The target is the trehalose and glucose-specific phosphotransferase enzyme EIIA from Lactobacillaceae: MKKAPAGQLTAPVTGHYLPIEQVTDEVFASKAVGDGFAIVPDEMTNTINAPVDGVVSSIFPTKHAILIKTKQGVEVLIHMGIDTVELQGAPFEMQVEADFKVKAGEPLVTIDWAQLKAADKANTIMVVSSNATFTPAEPLPAAVTTDSVIGQFDLSAE

The starting design is a 63-residue minibinder: MKKKKSKEEKEKLEEYYEEFEEFMEEMEERAKEASSPKTRRVYRAYLRLAMKEIRRLKRLLKQ

The predicted pose of the binder on its target:
């Protein structure tokens, strides 16, 4: 396996790349919670993988969001779906705990897609950082797999 | 048409609401302890997101 460059991001799930500005939640689309990207999963698999090497620093109480801190100090938020806090953790089975070390491509959480669909919740997976700038890979195909390089985060200026 | 919540559902929802408040207090503490503006910005962003999301849970409790 090839060593990933510092700050490199891989797709957390197989699906279609979506620029963060096109996410249907204004808090994410406006970058109020950071720069980054999204993936619309194809739902052929149910595992969301770490997009970057780091340490799990927190998991939201309802398990729909996970925080990872990289060795470089980049703070990464992975958010599963839109308004999925209302599902009270029901679709999500954590594969990690706080303080776990993870590598890109390792499982973080599994999602029961049927529960999102039944509750009329969008399945969009957002990967954002409020202390880093996102640069998309070139080229970056619309259809991606968990092996796909999406781009990188670089710590932003003060 | 309103859906009534069982006692069990309401108690579980209140439990999540309390856990979310504890999480928010932790993010607020980390923001206050942050040694750089960049780190403080991170925790403020997490706090902002958590505040938005806890409001949705509060709405469910009122049903």
């Amino acid at each position: 396996m090839k060593k990933a460059p510092a700050g490199q991001l891989t797709a957390p799930v197989t699906g279609h790349y979506l620029p963060i500005e096109q996410v249907t939640d204004e808090v994410f689309a406006s970058k109020a919670v950071g720069d980054g990207f999204a993936i619309v999963p194809d739902e052929m698999t149910n595992t969301i993988n770490a997009p970057v090497d780091g340490v799990v620093s927190s998991i939201f109480p309802t398990k729909h969001a996970i925080l990872i801190k990289t060795k470089q100090g980049v703070e990464v938020l992975i958010h599963m779906g839109i308004d999925t806090v209302e599902l009270q953790g029901a679709p999500f089975e954590m594969q990690v705990e706080a303080d776990f070390k993870v590598k890109a491509g390792e499982p973080l959480v599994t999602i029961d897609w049927a529960q999102l669909k039944a509750a009329d919740k969008a399945n969009t997976i957002m990967v954002v950082s409020s202390n880093a700038t996102f640069t998309p890979a070139e080229p970056l195909p619309a259809a991606v797999t968990t092996d796909s390089v999406i781009g990188q985060f670089d710590l932003s200026a003060e | 048409m309103k859906k009534k919540k069982s006692k069990e559902e309401k108690e579980k929802l209140e439990e999540y609401y309390e856990e979310f408040e504890e999480f928010m207090e932790e993010m607020e503490e980390r923001a206050k302890e942050a040694s750089s503006p960049k780190t403080r910005r991170v925790y403020r962003a997490y706090l902002r997101l958590a505040m938005k999301e806890i409001r949705r849970l509060k709405r469910l409790l009122k049903q």

The binder lays two helices across a site with a hydrophobic patch (the target's Val27, Phe28, Phe60, Leu67 and Val85), a histidine pair (His64 and His79) and several acidic residues (Asp25, Glu75, Asp83, Glu86 and Glu158). All structures and binding outcomes here come from computation, and none has been measured.

Each mutant is compared with the baseline, the best design so far. Edited residues always belong to the binder, and the residues they touch belong to the target.

## Mutant 1

The edits are Tyr16 to Asp, Phe20 to His and Lys52 to Gln. The two rings lie against Pro61 and its neighbors, while Lys52 forms a salt bridge with Asp25.

The result is a large predicted loss, with no reliable binding pose. Losing aromatic surface and a charge pair together may be too much.

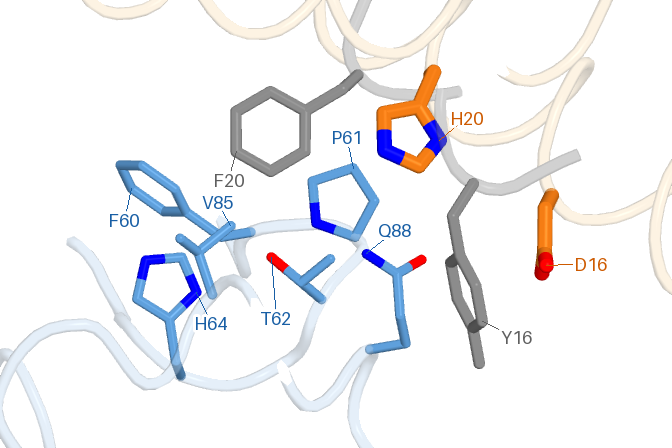
Phe20 to His and Tyr16 to Asp near the target's Phe60, Pro61 and Thr62, with old side chains gray, new ones orange and target residues blue. In every panel, a dashed line is a polar contact in that particular model; only those that persist from model to model count as bonds in the text.

## Mutant 2

Val42 goes to Lys, Tyr46 to Phe, Arg48 to Val and Lys52 to Met. The originals touch, respectively, Glu75 and Asn131, Leu67, the Ala32 backbone, and Asp25 and Val27.

Binding is predicted to weaken sharply, and the binder cannot be placed with confidence. Both failures so far remove the positive charge facing Asp25, making it a suspect.

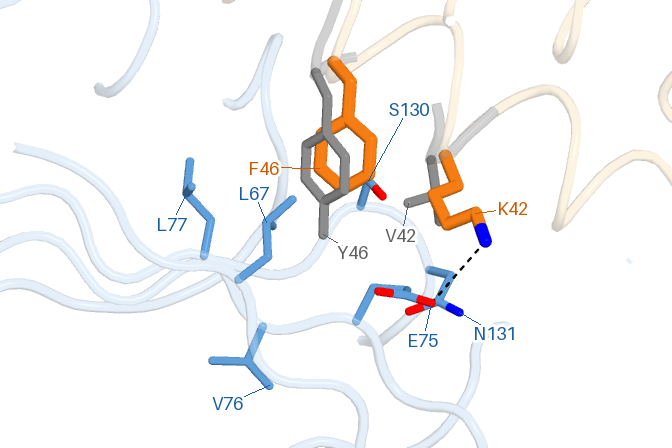
Val42 to Lys and Tyr46 to Phe near the target's Leu67, Glu75 and Asn131.

## Mutant 3

Tyr16 to Asp and Phe20 to His return, now with Glu53 to Asp and Leu57 to Ile. Glu53 hydrogen-bonds to His64 and His79, and Leu57 rests on Val85.

The set is predicted to be harmless, though no improvement. Asp53 keeps the His64 bond, Ile57 still meets Val85, and Asp16 and His20 both touch Thr62. Since the rings can be replaced here, suspicion in mutant 1 shifts toward Lys52 to Gln.

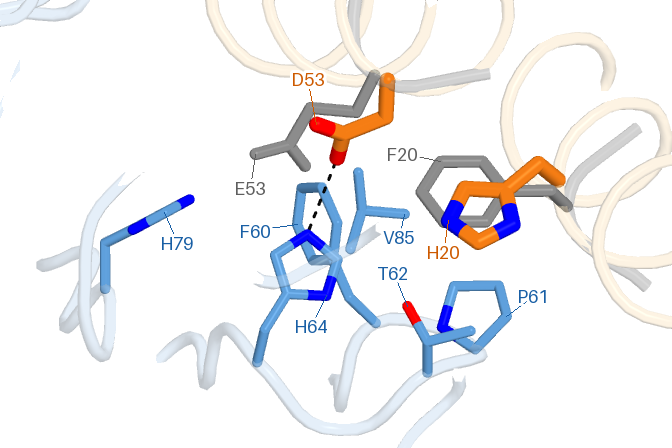
Phe20 to His and Glu53 to Asp near the target's Pro61, His64 and His79.

## Mutant 4

Glu19 becomes Trp, Phe23 becomes Leu and Lys38 becomes Phe. Glu19 touches Pro61, Phe23 covers Phe60 and Pro61, and Lys38 reaches Asn131, Glu158 and the Ser156 backbone.

This mutant is predicted to bind far more weakly, and no dependable pose emerges. Phenylalanine cannot donate lysine's hydrogen bond, though the other edits may also contribute.

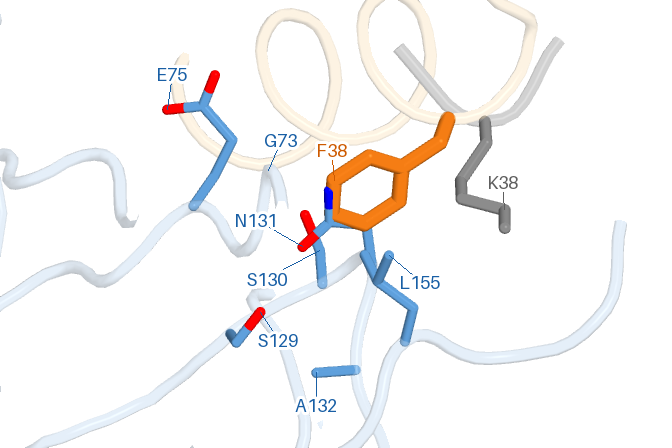
Lys38 to Phe, laid onto the baseline's pose, near the target's Asn131 and Leu155.

## Mutant 5

Here the edits are Leu13 to Asn, Met27 to Arg and Glu53 to Ala. Leu13 leans on Gln88, Met27 grazes Ser58, and Glu53 engages the histidine pair.

They are predicted to be very harmful, leaving the pose uncertain. Alanine cannot hydrogen-bond to either histidine, and Arg27 may put a charge too near the hydrophobic patch.

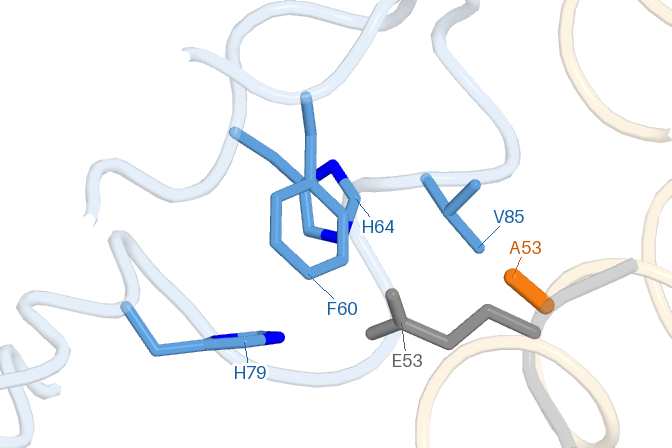
Glu53 to Ala beside the target's His64 and His79.

## Mutant 6

Arg48 changes to Phe, Lys52 to Arg and Arg56 to Met. Arg48 bonds to the Ala32 backbone and Lys52 pairs with Asp25. Arg56 pairs with Asp83 and Glu86, close to the target's like-charged Lys121.

This is a predicted gain, and all three edits enter the baseline. Phe48 settles against Val27, Arg52 keeps the Asp25 salt bridge, and Met56 lies along Asp83, Val85 and Glu86. Added hydrophobic contact and less repulsion from Lys121 plausibly outweigh the lost polar bonds. Elsewhere, the binder's Arg30 and Tyr43 gain hydrogen bonds to the target's Ser57 backbone and Glu75, respectively.

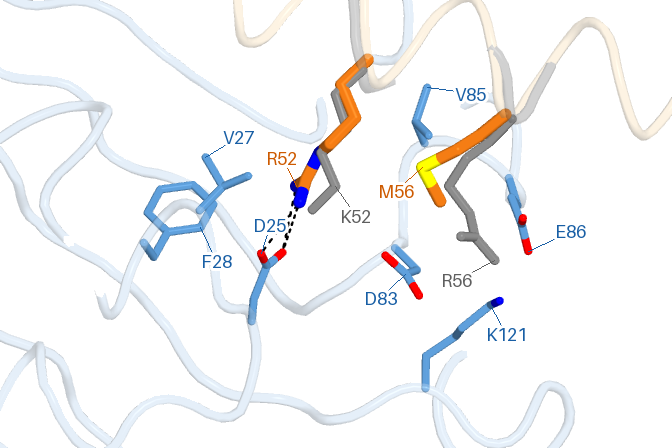
Arg56 to Met and Lys52 to Arg near the target's Asp25, Asp83, Glu86 and Lys121.

## Mutant 7

Next come Glu19 to Gln, Ala50 to Val and Leu60 to Met. The old side chains touch Pro61, the very edge of Phe60, and Glu86, in that order.

Predicted binding is about unchanged, so the baseline stays. Gln19 and Met60 keep the same partners. Val50 makes fuller contact with Phe60, perhaps offset by the loss of the binder's new Arg30 and Tyr43 bonds.

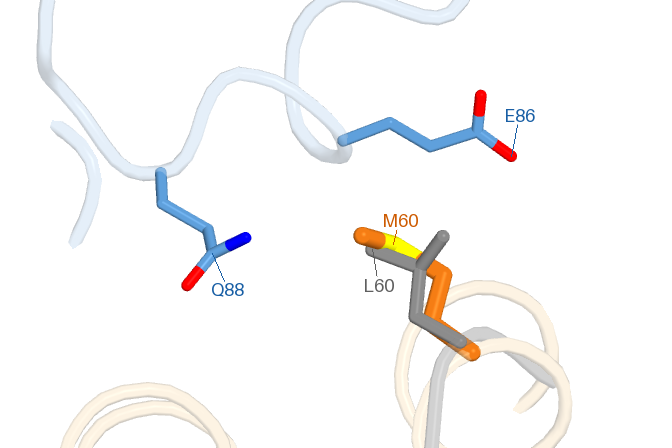
Leu60 to Met beside the target's Glu86 and Gln88.

## Mutant 8

This mutant combines Arg30 to Lys, Arg52 to His, Glu53 to Ala and Met56 to Asn. Their original partners are, in order, Ser57 and Ser58, Asp25 and Val27, the histidine pair, and Asp83, Val85 and Glu86.

A large predicted loss follows. Lys30 and His52 make no lasting contact, and Ala53 and Asn56 touch only Val85. Giving up the Asp25 salt bridge and the histidine bonds together is a likely cause.

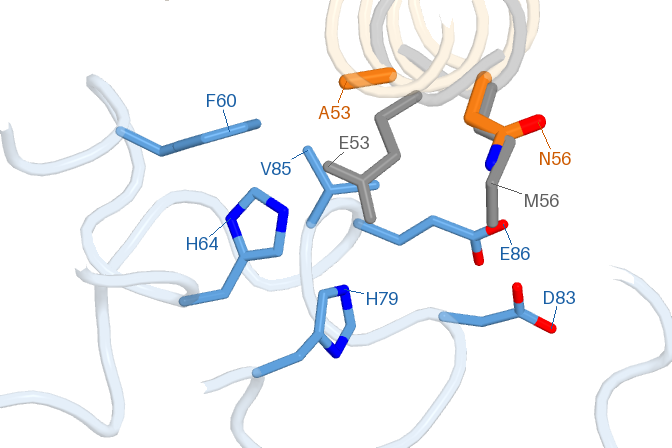
Glu53 to Ala and Met56 to Asn near the target's His64, His79 and Val85.

## Mutant 9

Phe23 goes to His, Pro37 to Asn and Ala45 to Asn. In this baseline Phe23 spans Phe60, Pro61 and Leu67, Pro37 brushes Glu158, and Ala45 meets Val33.

The edits are predicted to weaken binding greatly. His23 loses Leu67, Asn37 has no steady partner, and Asn45 trades Val33 for Ser130. Polar groups probably suit the hydrophobic surfaces facing positions 23 and 45 poorly.

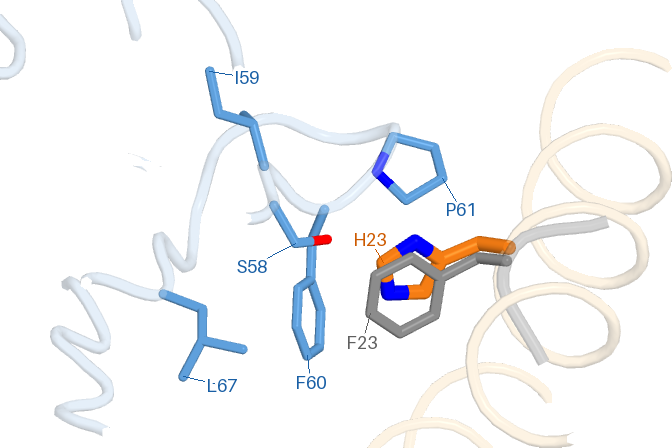
Phe23 to His beside the target's Phe60, Pro61 and Leu67.

## Mutant 10

The edits are Phe23 to Met, Tyr46 to Ala, Leu49 to Lys and Leu60 to Ala. Phe23 and Tyr46 share Leu67, Leu49 nestles against Phe28 and Phe60, and Leu60 touches Glu86.

Much weaker binding is predicted, with no trustworthy pose. The likely problem is stripping large side chains from the hydrophobic patch while pushing a charge into it.

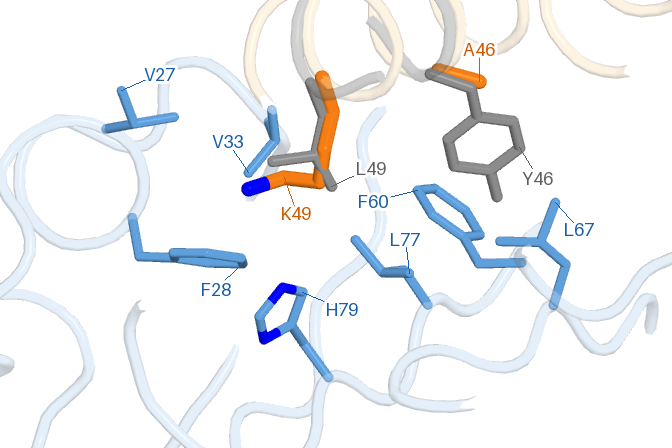
Leu49 to Lys and Tyr46 to Ala, laid onto the baseline's pose, near the target's Phe28, Phe60 and Leu67.

## Mutant 11

Glu19 becomes Asp, Val42 becomes Lys and Leu49 becomes Asn. Glu19 borders Pro61, Val42 sits against Glu75 and Asn131, and Leu49 contacts Phe28 and Phe60.

The predicted loss is severe, and the pose is unresolved. Asparagine is probably too polar for the two phenylalanines, and lysine may be too long for valine's spot.

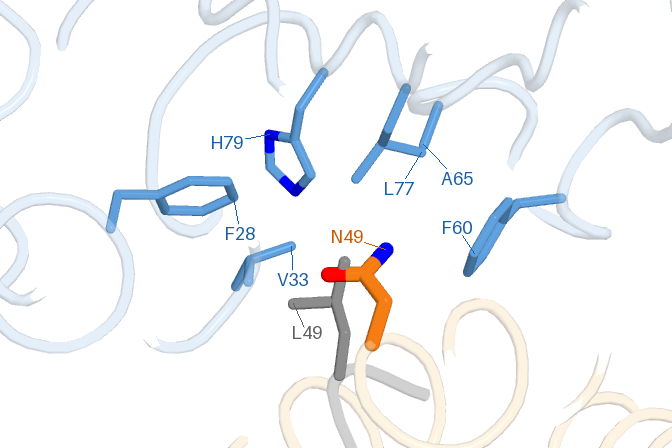
Leu49 to Asn near the target's Phe28, Phe60 and Leu77.

## Mutant 12

Tyr16 changes to Glu, Phe20 to His and Lys38 to Arg. Tyr16 touches Pro61, Thr62 and Gln88, and Phe20 touches Phe60, Pro61, Thr62 and Val85. Lys38 bonds to the Ser156 backbone and pairs with Glu158.

The mutant is predicted to bind more weakly. Arg38 keeps both bonds and Glu16 bonds to Gln88, but His20 loses Phe60 and Val85, and the binder's Glu53 lets go of His79. Similar losses were tolerated in mutant 3, so the contacts do not fully explain this result.

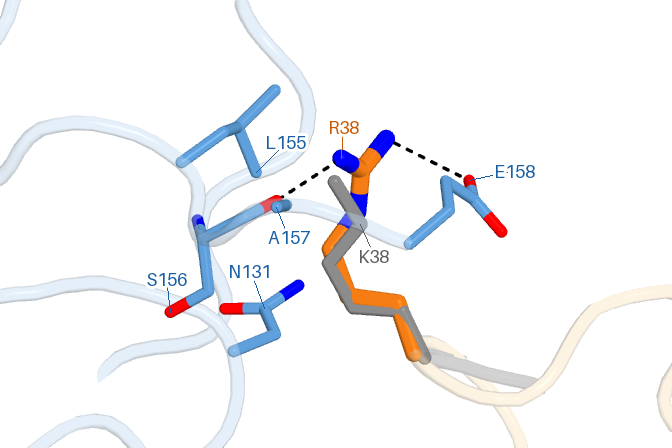
Lys38 to Arg near the target's Asn131, Ser156 and Glu158.

## Mutant 13

Phe23 to His is joined by Val42 to Ala and Glu53 to Arg. Phe23 covers Phe60, Pro61 and Leu67, Val42 meets Glu75 and Asn131, and Glu53 holds both histidines.

The combination is predicted to be highly harmful and yields no convincing pose. Arginine swaps a hydrogen-bond acceptor for a bulky positive donor, likely a poor match for the histidines, though His23 is also a repeat suspect.

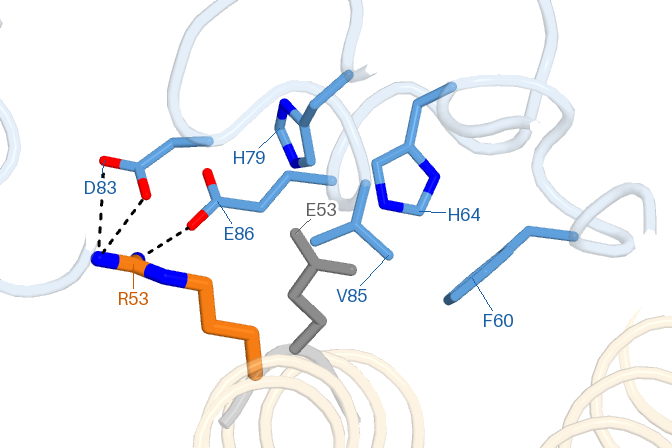
Glu53 to Arg near the target's His64, His79 and Asp83.

## Mutant 14

Phe23 goes to Ala, Tyr46 to Ile and Leu57 to Phe. The first two both contact Leu67, and Leu57 contacts Val85.

Predicted binding falls steeply, and the binder's placement is unclear. All the replacements are nonpolar, which suggests that shape matters too: removing both rings may leave Leu67 and Phe60 poorly covered.

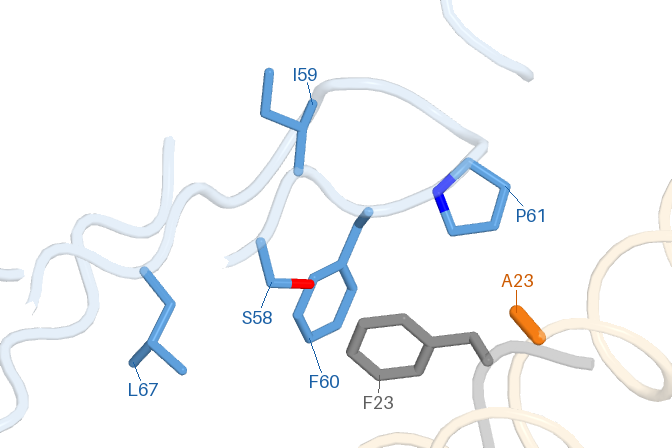
Phe23 to Ala beside the target's Phe60, Pro61 and Leu67.

## Mutant 15

The edits are Tyr16 to Asp, Ser36 to Gly, Glu53 to Asp and Met56 to Ile. Tyr16 lies by Pro61, Thr62 and Gln88, Ser36 skims Glu158, Glu53 bonds to both histidines, and Met56 spans Asp83, Val85 and Glu86.

Together they are predicted to be harmless, and the baseline is kept. Gly36 has no stable contact, but Asp16 bonds to Gln88, Asp53 holds His64, and Ile56 retains Val85 and Glu86. As in mutant 3, a shorter acid at position 53 seems sufficient.

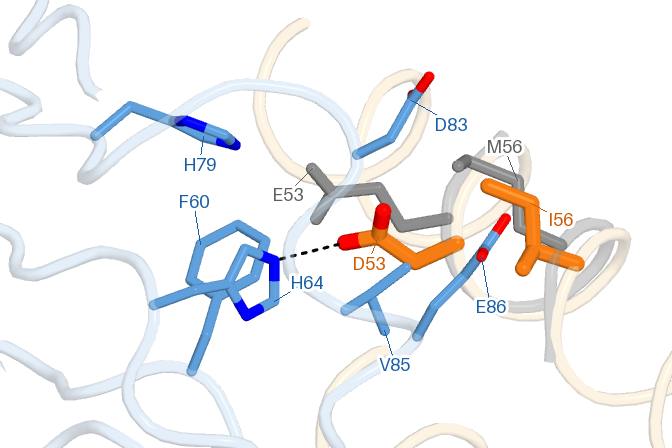
Glu53 to Asp and Met56 to Ile near the target's His64, Val85 and Glu86.

## Mutant 16

Glu19 becomes Arg, Val42 becomes Asn and Tyr46 becomes Arg. The originals rest against Pro61, Glu75 and Asn131, and Leu67, respectively.

The outcome is a large predicted loss. Arg19 still touches Pro61, Asn42 bonds to Ser130, and Arg46 keeps Leu67 while pairing with Glu75. The new bonds may not repay the cost of taking polar groups out of water, and the binder's Arg30 and Tyr43 lose their bonds to Ser57 and Glu75.

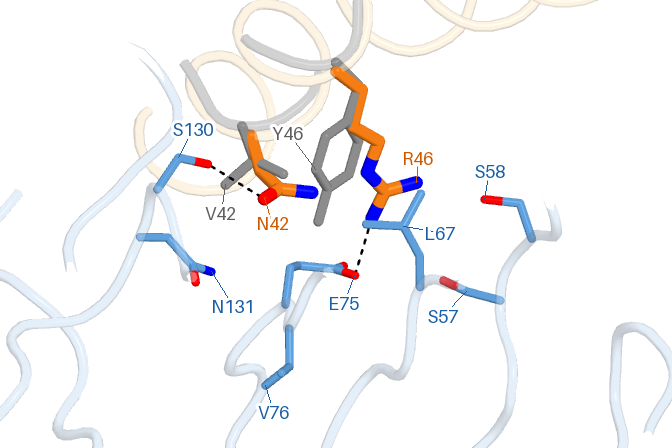
Tyr46 to Arg and Val42 to Asn near the target's Leu67, Glu75 and Ser130.

## Mutant 17

Glu19 changes to Gln, Phe23 to Leu, Met27 to Phe and Lys38 to Arg. Glu19 touches Pro61, Phe23 covers Phe60, Pro61 and Leu67, Met27 only grazes Ser58, and Lys38 holds Ser156 and Glu158.

This mutant is predicted to bind more tightly and becomes the baseline. Leu23 keeps only Phe60, but Phe27, one helical turn away, now covers Phe60 and Leu67. The ring has effectively moved, which may be why Leu23 is tolerated here, unlike in mutant 4. Gln19 stays on Pro61, and Arg38 keeps its bonds while adding Asn131 and Leu155. No single edit can be credited.

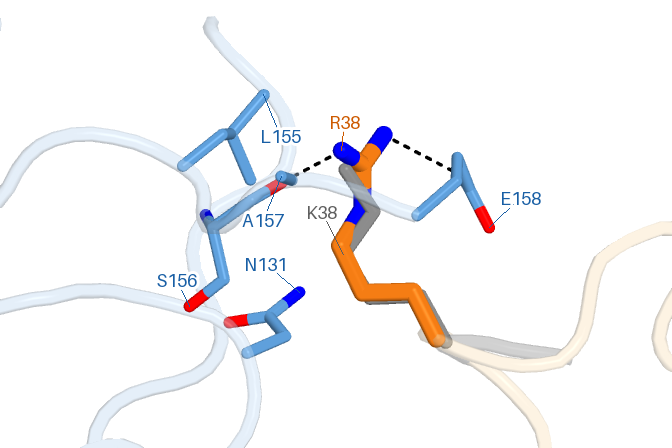
Lys38 to Arg beside the target's Asn131, Leu155, Ser156 and Glu158.

## What the target wants

The best design overall carries the edits of mutants 6 and 17. It has a confidently modelled interface and is predicted to bind more tightly than the start: MKKKKSKEEKEKLEEYYEQFEELMEEFEERAKEASSPRTRRVYRAYLFLAMREIRMLKRLLKQ

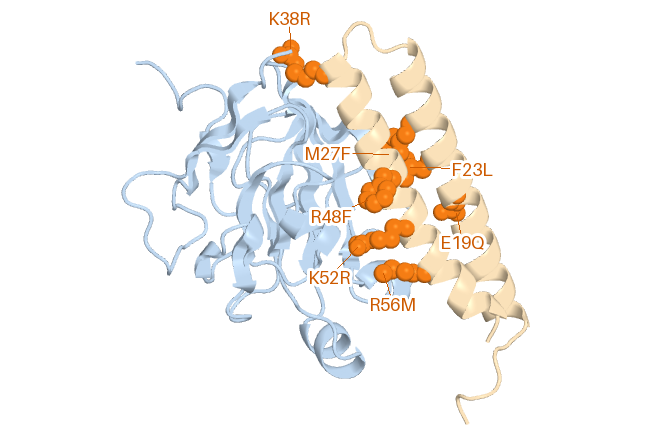
The final complex, with the target pale blue, the binder pale orange and side chains that differ from the start as orange spheres.

Because edits always came in groups, these preferences are inferences. The predictions favor hydrophobic cover over the target's Phe28, Phe60 and Leu67, supplied by an aromatic ring at binder position 23 or 27, Tyr46 and Leu49, with Val42 alongside. The best design also sets Phe48 against the target's Val27 and Met56 against its Val85.

Among polar contacts, they favor Lys or Arg at binder position 52 for the target's Asp25, Glu or Asp at 53 for its His64, and Lys or Arg at 38 for its Ser156 and Glu158. Binder positions 16, 19, 20, 57 and 60 tolerate some substitutions.

The edits to avoid are those seen only in large predicted losses: removing the charge at 52 or the acid at 53, making 23 or 49 polar, and replacing Val42 or Tyr46, even when the replacement offers a new salt bridge.